# Mutating a nanobody against a bacterial UPF0175 family protein

The target is a bacterial UPF0175 family protein, possibly a single domain of it, and the binder is a 122-residue nanobody. All structures and binding effects here come from computation rather than measurement.

Target sequence: MLVQLQVPDDIAAKLAEKWTDLPRCALEALAVDAYREGVLTAYEVQRMLGLSSRWKTEEFLKRSGAELRYTESDLREDAATLRRALSR

Starting nanobody: QVQLQESGGGLVQAGDSLRLSCTTSGSTSDLTLMGWFRQAPGEEREFGASISSRGNTNYADSVKGRFTISRDNAKNTVYLQMNSLKAEDTAVYYCAASLSAMTSPNEGYDYWGQGTQVTVSS

Here is the predicted structure of the unmutated complex.
Amino acid sequence: MLVQLQVPDDIAAKLAEKWTDLPRCALEALAVDAYREGVLTAYEVQRMLGLSSRWKTEEFLKRSGAELRYTESDLREDAATLRRALSR
Amino acid sequence: QVQLQESGGGLVQAGDSLRLSCTTSGSTSDLTLMGWFRQAPGEEREFGASISSRGNTNYADSVKGRFTISRDNAKNTVYLQMNSLKAEDTAVYYCAASLSAMTSPNEGYDYWGQGTQVTVSS
């Protein structure tokens, strides 16, 4: 799904002085807030942002000020991933 | 476990060119911002150049027009082409990377290399 955002030109110019990729910034901000609110799991954040590993996703969340949680859903996802890796 | 390794430093004469390379231990495509910083003896580390995953670049005024940053994601490498080198460009050059686009070009990078020495004699 494509989400389109409109930002006034003067405000967008101000933000661009600090961050060079505003569309990516918006995507990251939504992902971090959704994670904090319990709407997304770490795995879903990984998929949303296209991060190459769970470790990078956790580092991203930590640097963004989010407290990491290990939920029952995360356990199930990790167990399924391990099972596939072991079954070859 | 992002690891960055700089190479290409050395001793050159003023007016010469030099190309630095920074190779990552994994894909550069999810490192949303990569940059080069430098630190002269007794000075604070200063920003040189940055490149985003979309190819947007930013340069410090002191190097603009002389330095060019580029990236090759197929080789997991970022380059700094340094032309018209001056004695004041003498410094240790550090590669840096971030997982977040909410990293300003000149601060807040998550990962750093160990540095490569560039010495420009007059």

Numbering is sequential along each chain rather than by an antibody scheme. Residues belong to the nanobody unless marked as the target's.

In the starting model, CDR3 lies across target W19, R24, C25, E28, E59, F60 and R63. CDR2 meets the loop around target T20 and D21, while D30 in CDR1 reaches target L51, S52 and K56. Each candidate mutates the reference, the best design so far.

## 1. D30->K, R54->K, S100->H

On this prediction, D30->K, R54->K and S100->H together would make binding much weaker. No reliable complex emerges. Lysine reverses the charge that paired D30 with target K56, and histidine may crowd the site where S100 hydrogen-bonds to target E28 and R63. R54->K keeps a positive charge for target D21.

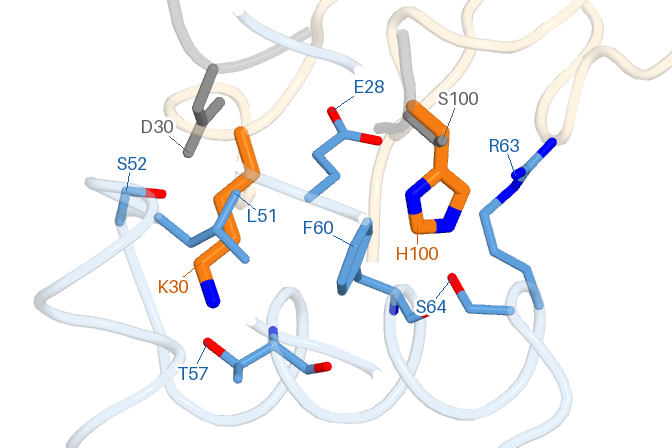
S100->H and D30->K laid onto the reference pose near target E28, S52 and R63, with old side chains gray, new ones orange and target residues blue. In every panel, a dashed line is a polar contact in that particular model; the text follows the consensus of the predictions, so the two can differ.

## 2. S52->R, P105->A, G108->P

The consequence of S52->R, P105->A and G108->P is that predicted binding worsens sharply. Placement becomes uncertain. In the reference, S52 and P105 flank target T20, and the G108 backbone hydrogen-bonds to target R63. Arginine may be too bulky, and moving a proline could reshape CDR3.

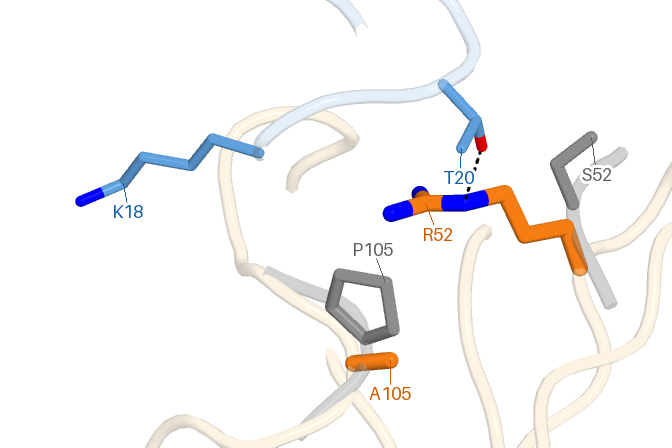
S52->R and P105->A with target K18 and T20.

## 3. S27->E, M102->E, D110->E

If S27->E, M102->E and D110->E are made, binding is likely to be far poorer. The model settles on no dependable arrangement. Putting a charge where M102 rests against target W19 and C25 is plausibly costly, though lengthening D110 could also disturb its salt bridge to target R63.

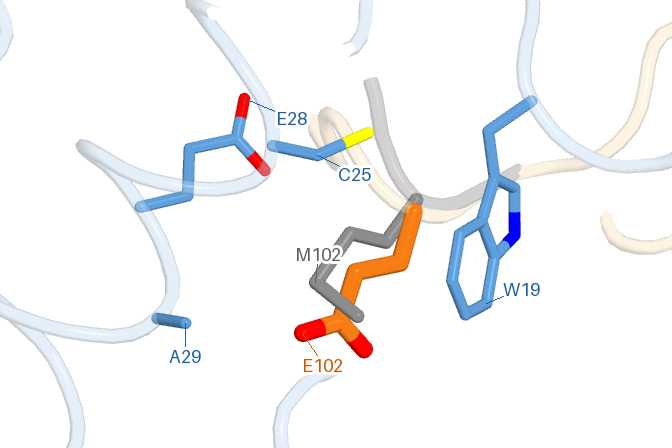
M102->E laid onto the reference pose near target W19, C25 and E28.

## 4. A101->Y

The A101->Y variant probably binds much worse. This mutation alone leaves the pose unresolved. A101 nestles against target R24 and C25, its backbone hydrogen-bonded to target E28, and an aromatic ring apparently has no room there.

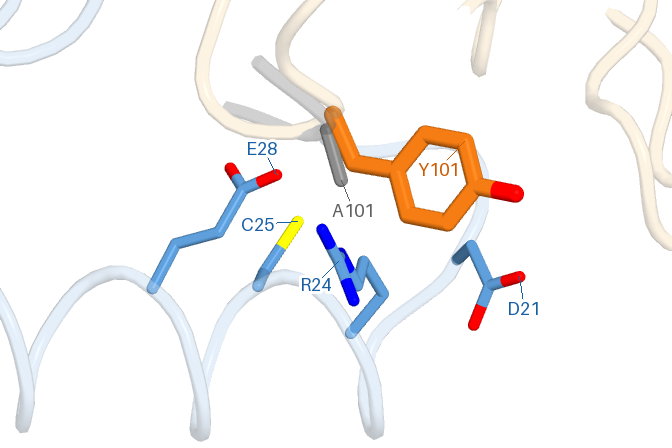
A101->Y with target R24, C25 and E28.

## 5. R54->S, N56->S, N58->L

With R54->S, N56->S and N58->L, predicted association is favored over the reference. S54 replaces a salt bridge to target D21 with a hydrogen bond, and S56 trades a backbone hydrogen bond for packing against target T20 and D21. L58 reaches target E17 and T20, where asparagine had no lasting contact.

L33 and S50 also engage target T20, suggesting that a closer fit outweighs losses elsewhere, including the salt bridge from D30 to target K56. All three mutations carry forward.

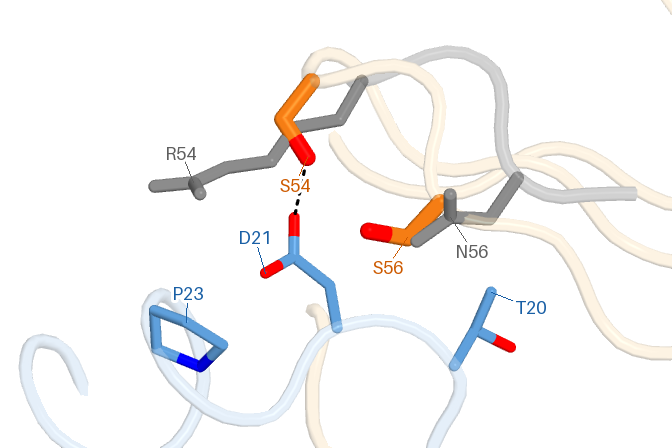
R54->S and N56->S with target T20, D21 and P23.

## 6. L33->F, L58->A, S98->L

For L33->F, L58->A and S98->L, predicted affinity is much lower. No convincing complex forms. Both leucines lie against target T20, so enlarging one and trimming the other may spoil that fit. S98->L also adds bulk near target R63.

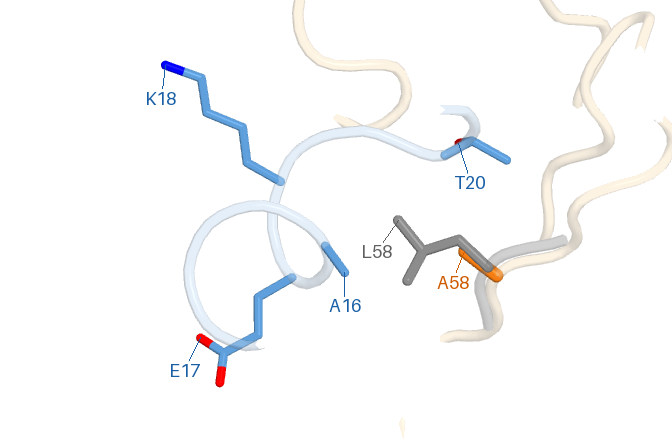
L58->A laid onto the reference pose near target E17 and T20.

## 7. S27->A, S54->N, L99->R

S27->A, S54->N and L99->R would weaken binding on this prediction. Position 27 stays peripheral, N54 keeps the hydrogen bond to target D21, and R99 turns packing against target E59 into a salt bridge. That gain may not repay the contacts lost from T32, S56 and Y111 to target R24, D21 and K56, respectively.

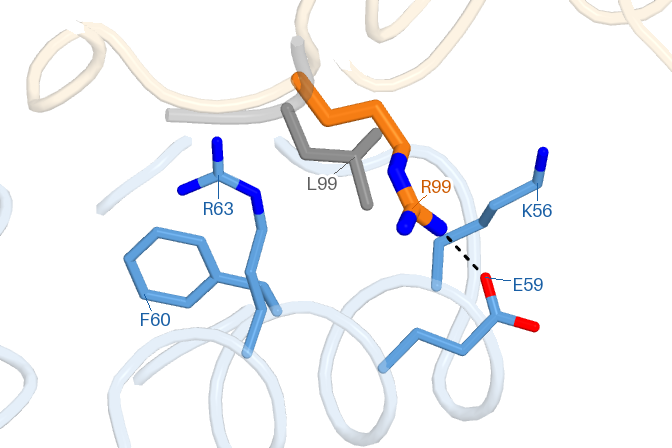
L99->R with target K56, E59, F60 and R63.

## 8. T32->P, S56->N, P105->R

With T32->P, S56->N and P105->R, predicted binding holds. P32 and N56 keep their predecessors' contacts, while R105 loses touch with target K18. D30 regains its salt bridge to target K56 as Y111 loses a hydrogen bond there, so the changes may cancel. The reference stays.

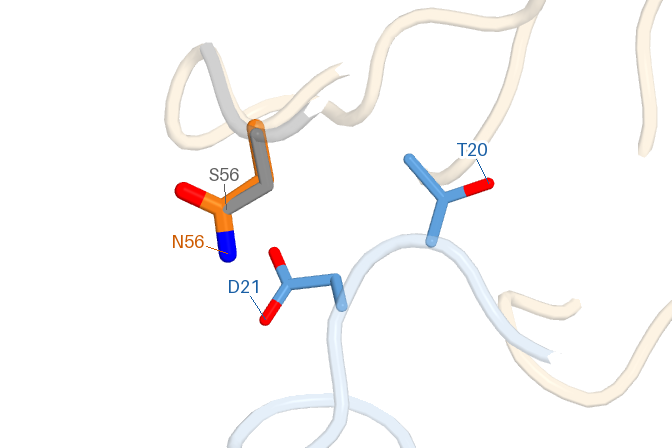
S56->N with target T20 and D21.

## 9. D30->N, S52->N, S100->R

If D30->N, S52->N and S100->R are made, binding is likely to be much poorer. The pose is again unreliable. D30 loses its charge near target K56, asparagine alters the group hydrogen-bonding to target D21, and arginine at 100 may crowd and repel target R63.

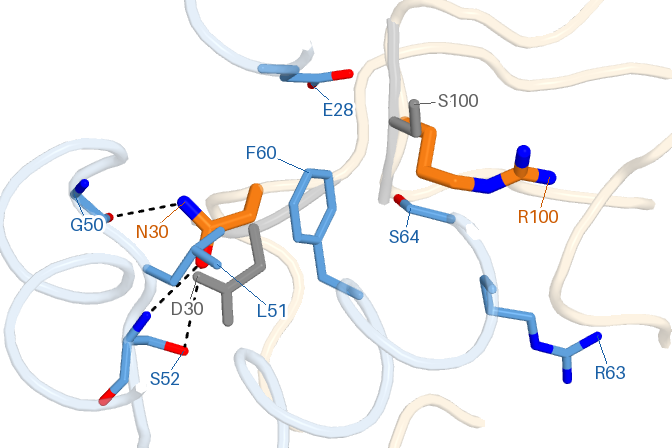
D30->N and S100->R with target E28, S52, F60 and R63.

## 10. D30->Q, S98->R, D110->Y

The variant with D30->Q, S98->R and D110->Y probably binds far worse. It cannot be placed with confidence. Target R63 loses its acidic partner and gains a positive neighbor, a plausible double penalty. Glutamine may also overshoot the hydrogen bonding between D30 and target S52.

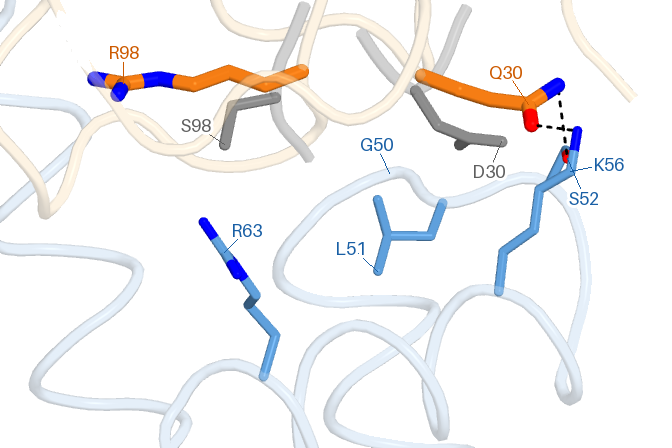
D30->Q and S98->R with target S52, K56 and R63.

## 11. S98->N, S104->T, Y111->H

With S98->N, S104->T and Y111->H, predicted association is disfavored relative to the reference. Positions 98 and 104 make little contact before or after, but the shorter H111 loses tyrosine's hydrogen bonds to target K56 and E59. Packing also loosens at S100, A101 and M102, so either loss may matter.

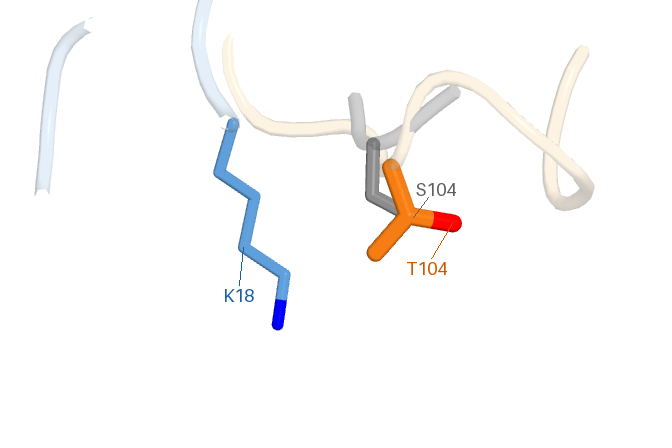
S104->T with target K18.

## 12. S29->K, A101->T, Y111->G

For S29->K, A101->T and Y111->G, predicted affinity is lower. T101 adds hydrogen bonds to target E28 and the target C25 backbone, but K29 finds no steady partner and G111 gives up target K56 and E59. Losing the tyrosine is a possible cause shared with candidate 11.

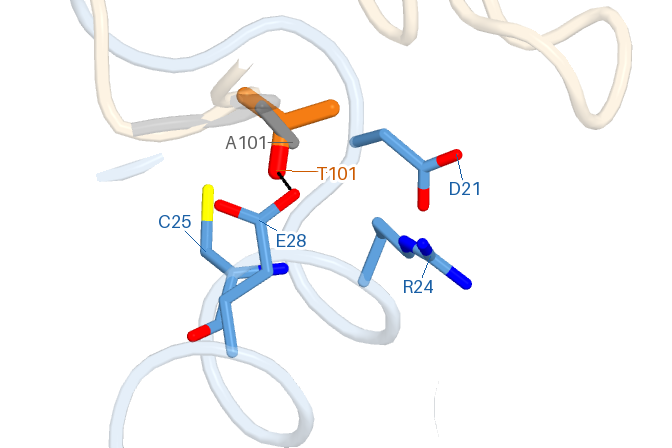
A101->T with target D21, R24, C25 and E28.

## 13. S104->R

On this prediction, S104->R would leave binding about the same. Arginine lies against target W19, which serine only grazed, and M102 swaps packing there for a backbone hydrogen bond. S100 loses its hydrogen bond to target R63, so the exchange appears even. The reference stays.

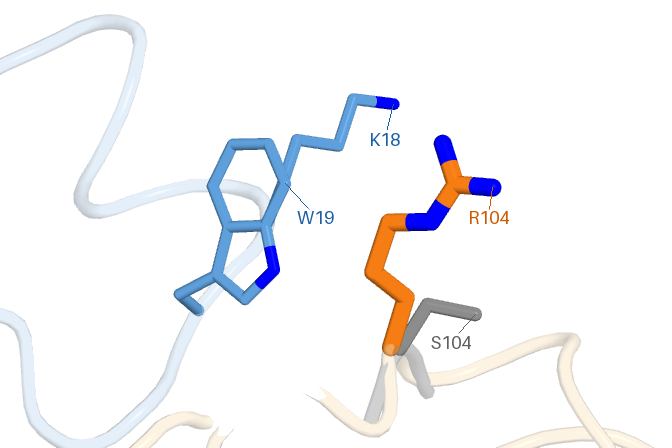
S104->R with target K18 and W19.

## 14. I51->V, S104->R, G108->D

With I51->V, S104->R and G108->D, predicted binding improves. R104 now lies against both target K18 and W19, while position 51 remains marginal. D108 loses glycine's backbone hydrogen bond to target R63, though its charge may complement that arginine from a distance. Since S104->R alone was neutral, the gain seems to need at least one companion mutation. All three carry forward.

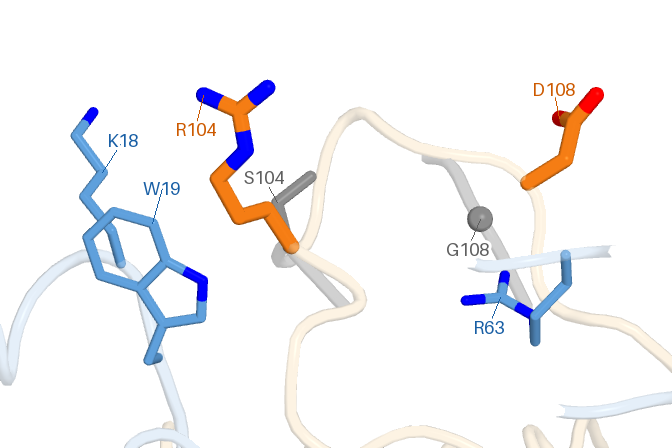
S104->R and G108->D with target K18, W19 and R63.

## 15. M102->L

If M102->L is made, binding is likely to be comparable. Leucine preserves the packing against target C25 and the backbone hydrogen bond to target W19, suggesting that either hydrophobic side chain serves. M102 stays.

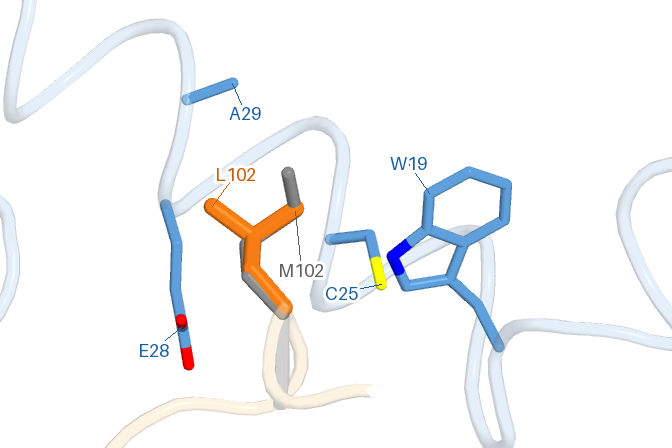
M102->L with target W19, C25 and E28.

## 16. S50->M, S98->F, L99->T

The variant with S50->M, S98->F and L99->T probably binds much worse. No trustworthy pose results. Methionine removes the hydroxyl that hydrogen-bonds to target T20, phenylalanine may crowd target R63, and threonine offers target E59 less packing surface. Their effects cannot be separated.

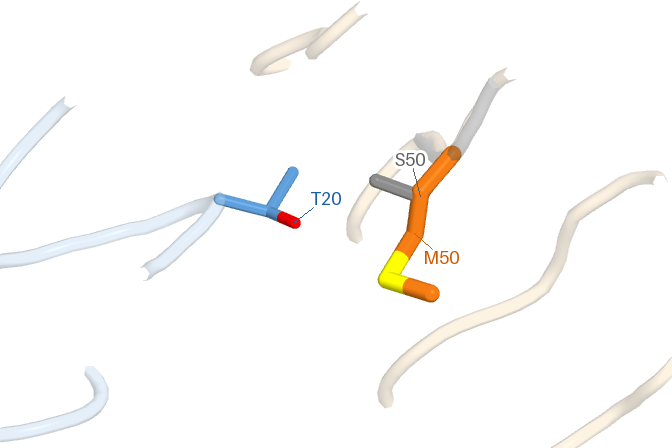
S50->M laid onto the reference pose near target T20.

## 17. L99->F

With L99->F, predicted association is less favorable than for the reference. Leucine rests against target E59, whereas phenylalanine only brushes target E28, K56 and R63. D30 also loses contact with target K56, suggesting that the ring fits this groove poorly.

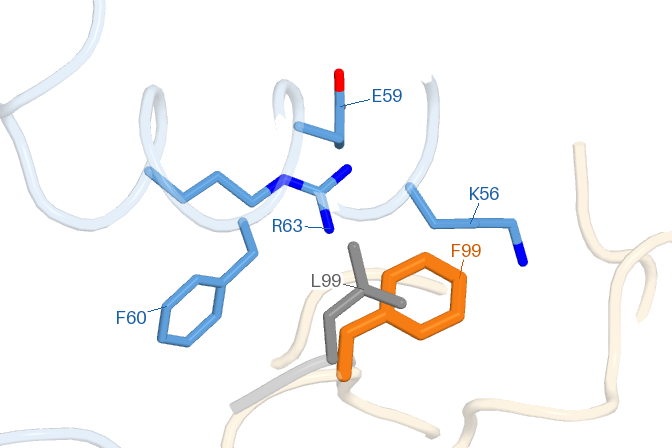
L99->F with target K56, E59, F60 and R63.

## 18. S56->G

For S56->G, predicted affinity is lower. Serine sits against target D21, while glycine merely skims target T20. Serine and asparagine both make contact here, so a small side chain seems useful, and glycine may also loosen the loop.

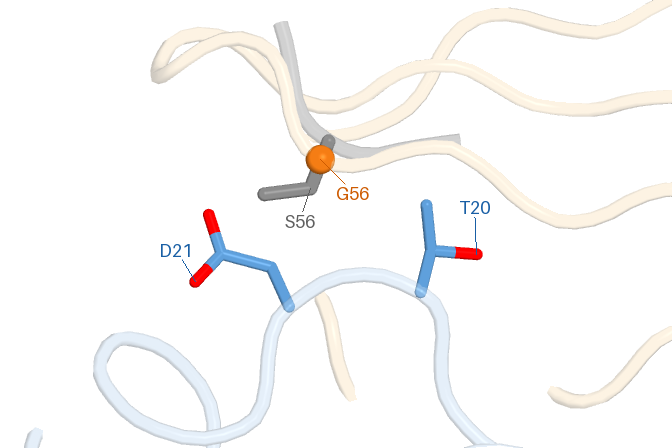
S56->G with target T20 and D21.

## 19. T32->A

On this prediction, T32->A would make binding stronger. Alanine gives up threonine's packing against target R24 and only grazes target E28. S98 gains a hydrogen bond to target R63, perhaps because CDR3 settles differently, but the contacts do not fully explain the gain. The mutation is kept.

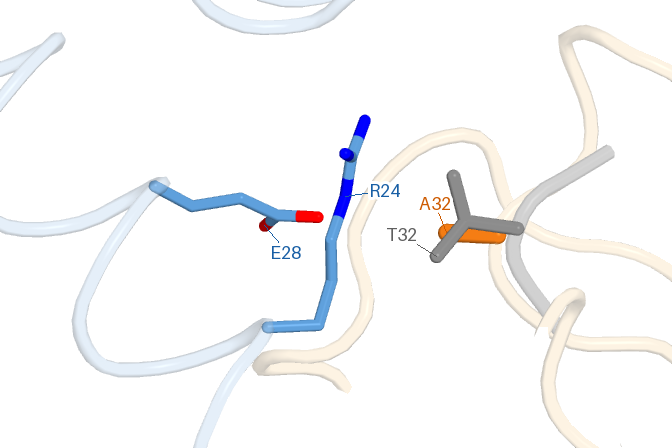
T32->A with target R24 and E28.

## The resulting design

Candidate 19 is the best overall, with a confidently modelled interface and far better predicted binding than the start. It carries T32->A, I51->V, R54->S, N56->S, N58->L, S104->R and G108->D.

Final nanobody: QVQLQESGGGLVQAGDSLRLSCTTSGSTSDLALMGWFRQAPGEEREFGASVSSSGSTLYADSVKGRFTISRDNAKNTVYLQMNSLKAEDTAVYYCAASLSAMTRPNEDYDYWGQGTQVTVSS

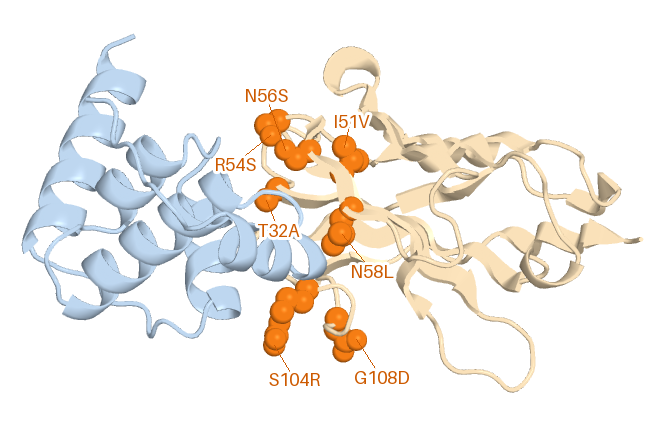
The final complex, with the target pale blue, the nanobody pale orange and side chains that differ from the start as orange spheres.

## What this target wants

Around target T20 and D21, the predictions favor small polar side chains at 50, 52, 54 and 56, flanked by L33 and L58. Nearby, they favor alanine over threonine at 32.

In CDR3, they favor leucine at 99 against target E59, compact S100 and A101 beside target E28, and methionine or leucine at 102 against target C25. Target R63 takes polar or acidic partners in S98, T103 and D110. The best design also keeps D30 for target S52 and K56, and Y111 for target E59, although neither was tested alone. R104 covers target K18 and W19 but brings no predicted gain by itself.

The clearest things to avoid are tyrosine at 101, phenylalanine at 99 and glycine at 56, each predicted to weaken binding on its own. Bulk at 98 or 100, charge at 102, and replacing D30, D110 or Y111 also look unfavorable, though that evidence comes only from combined mutations.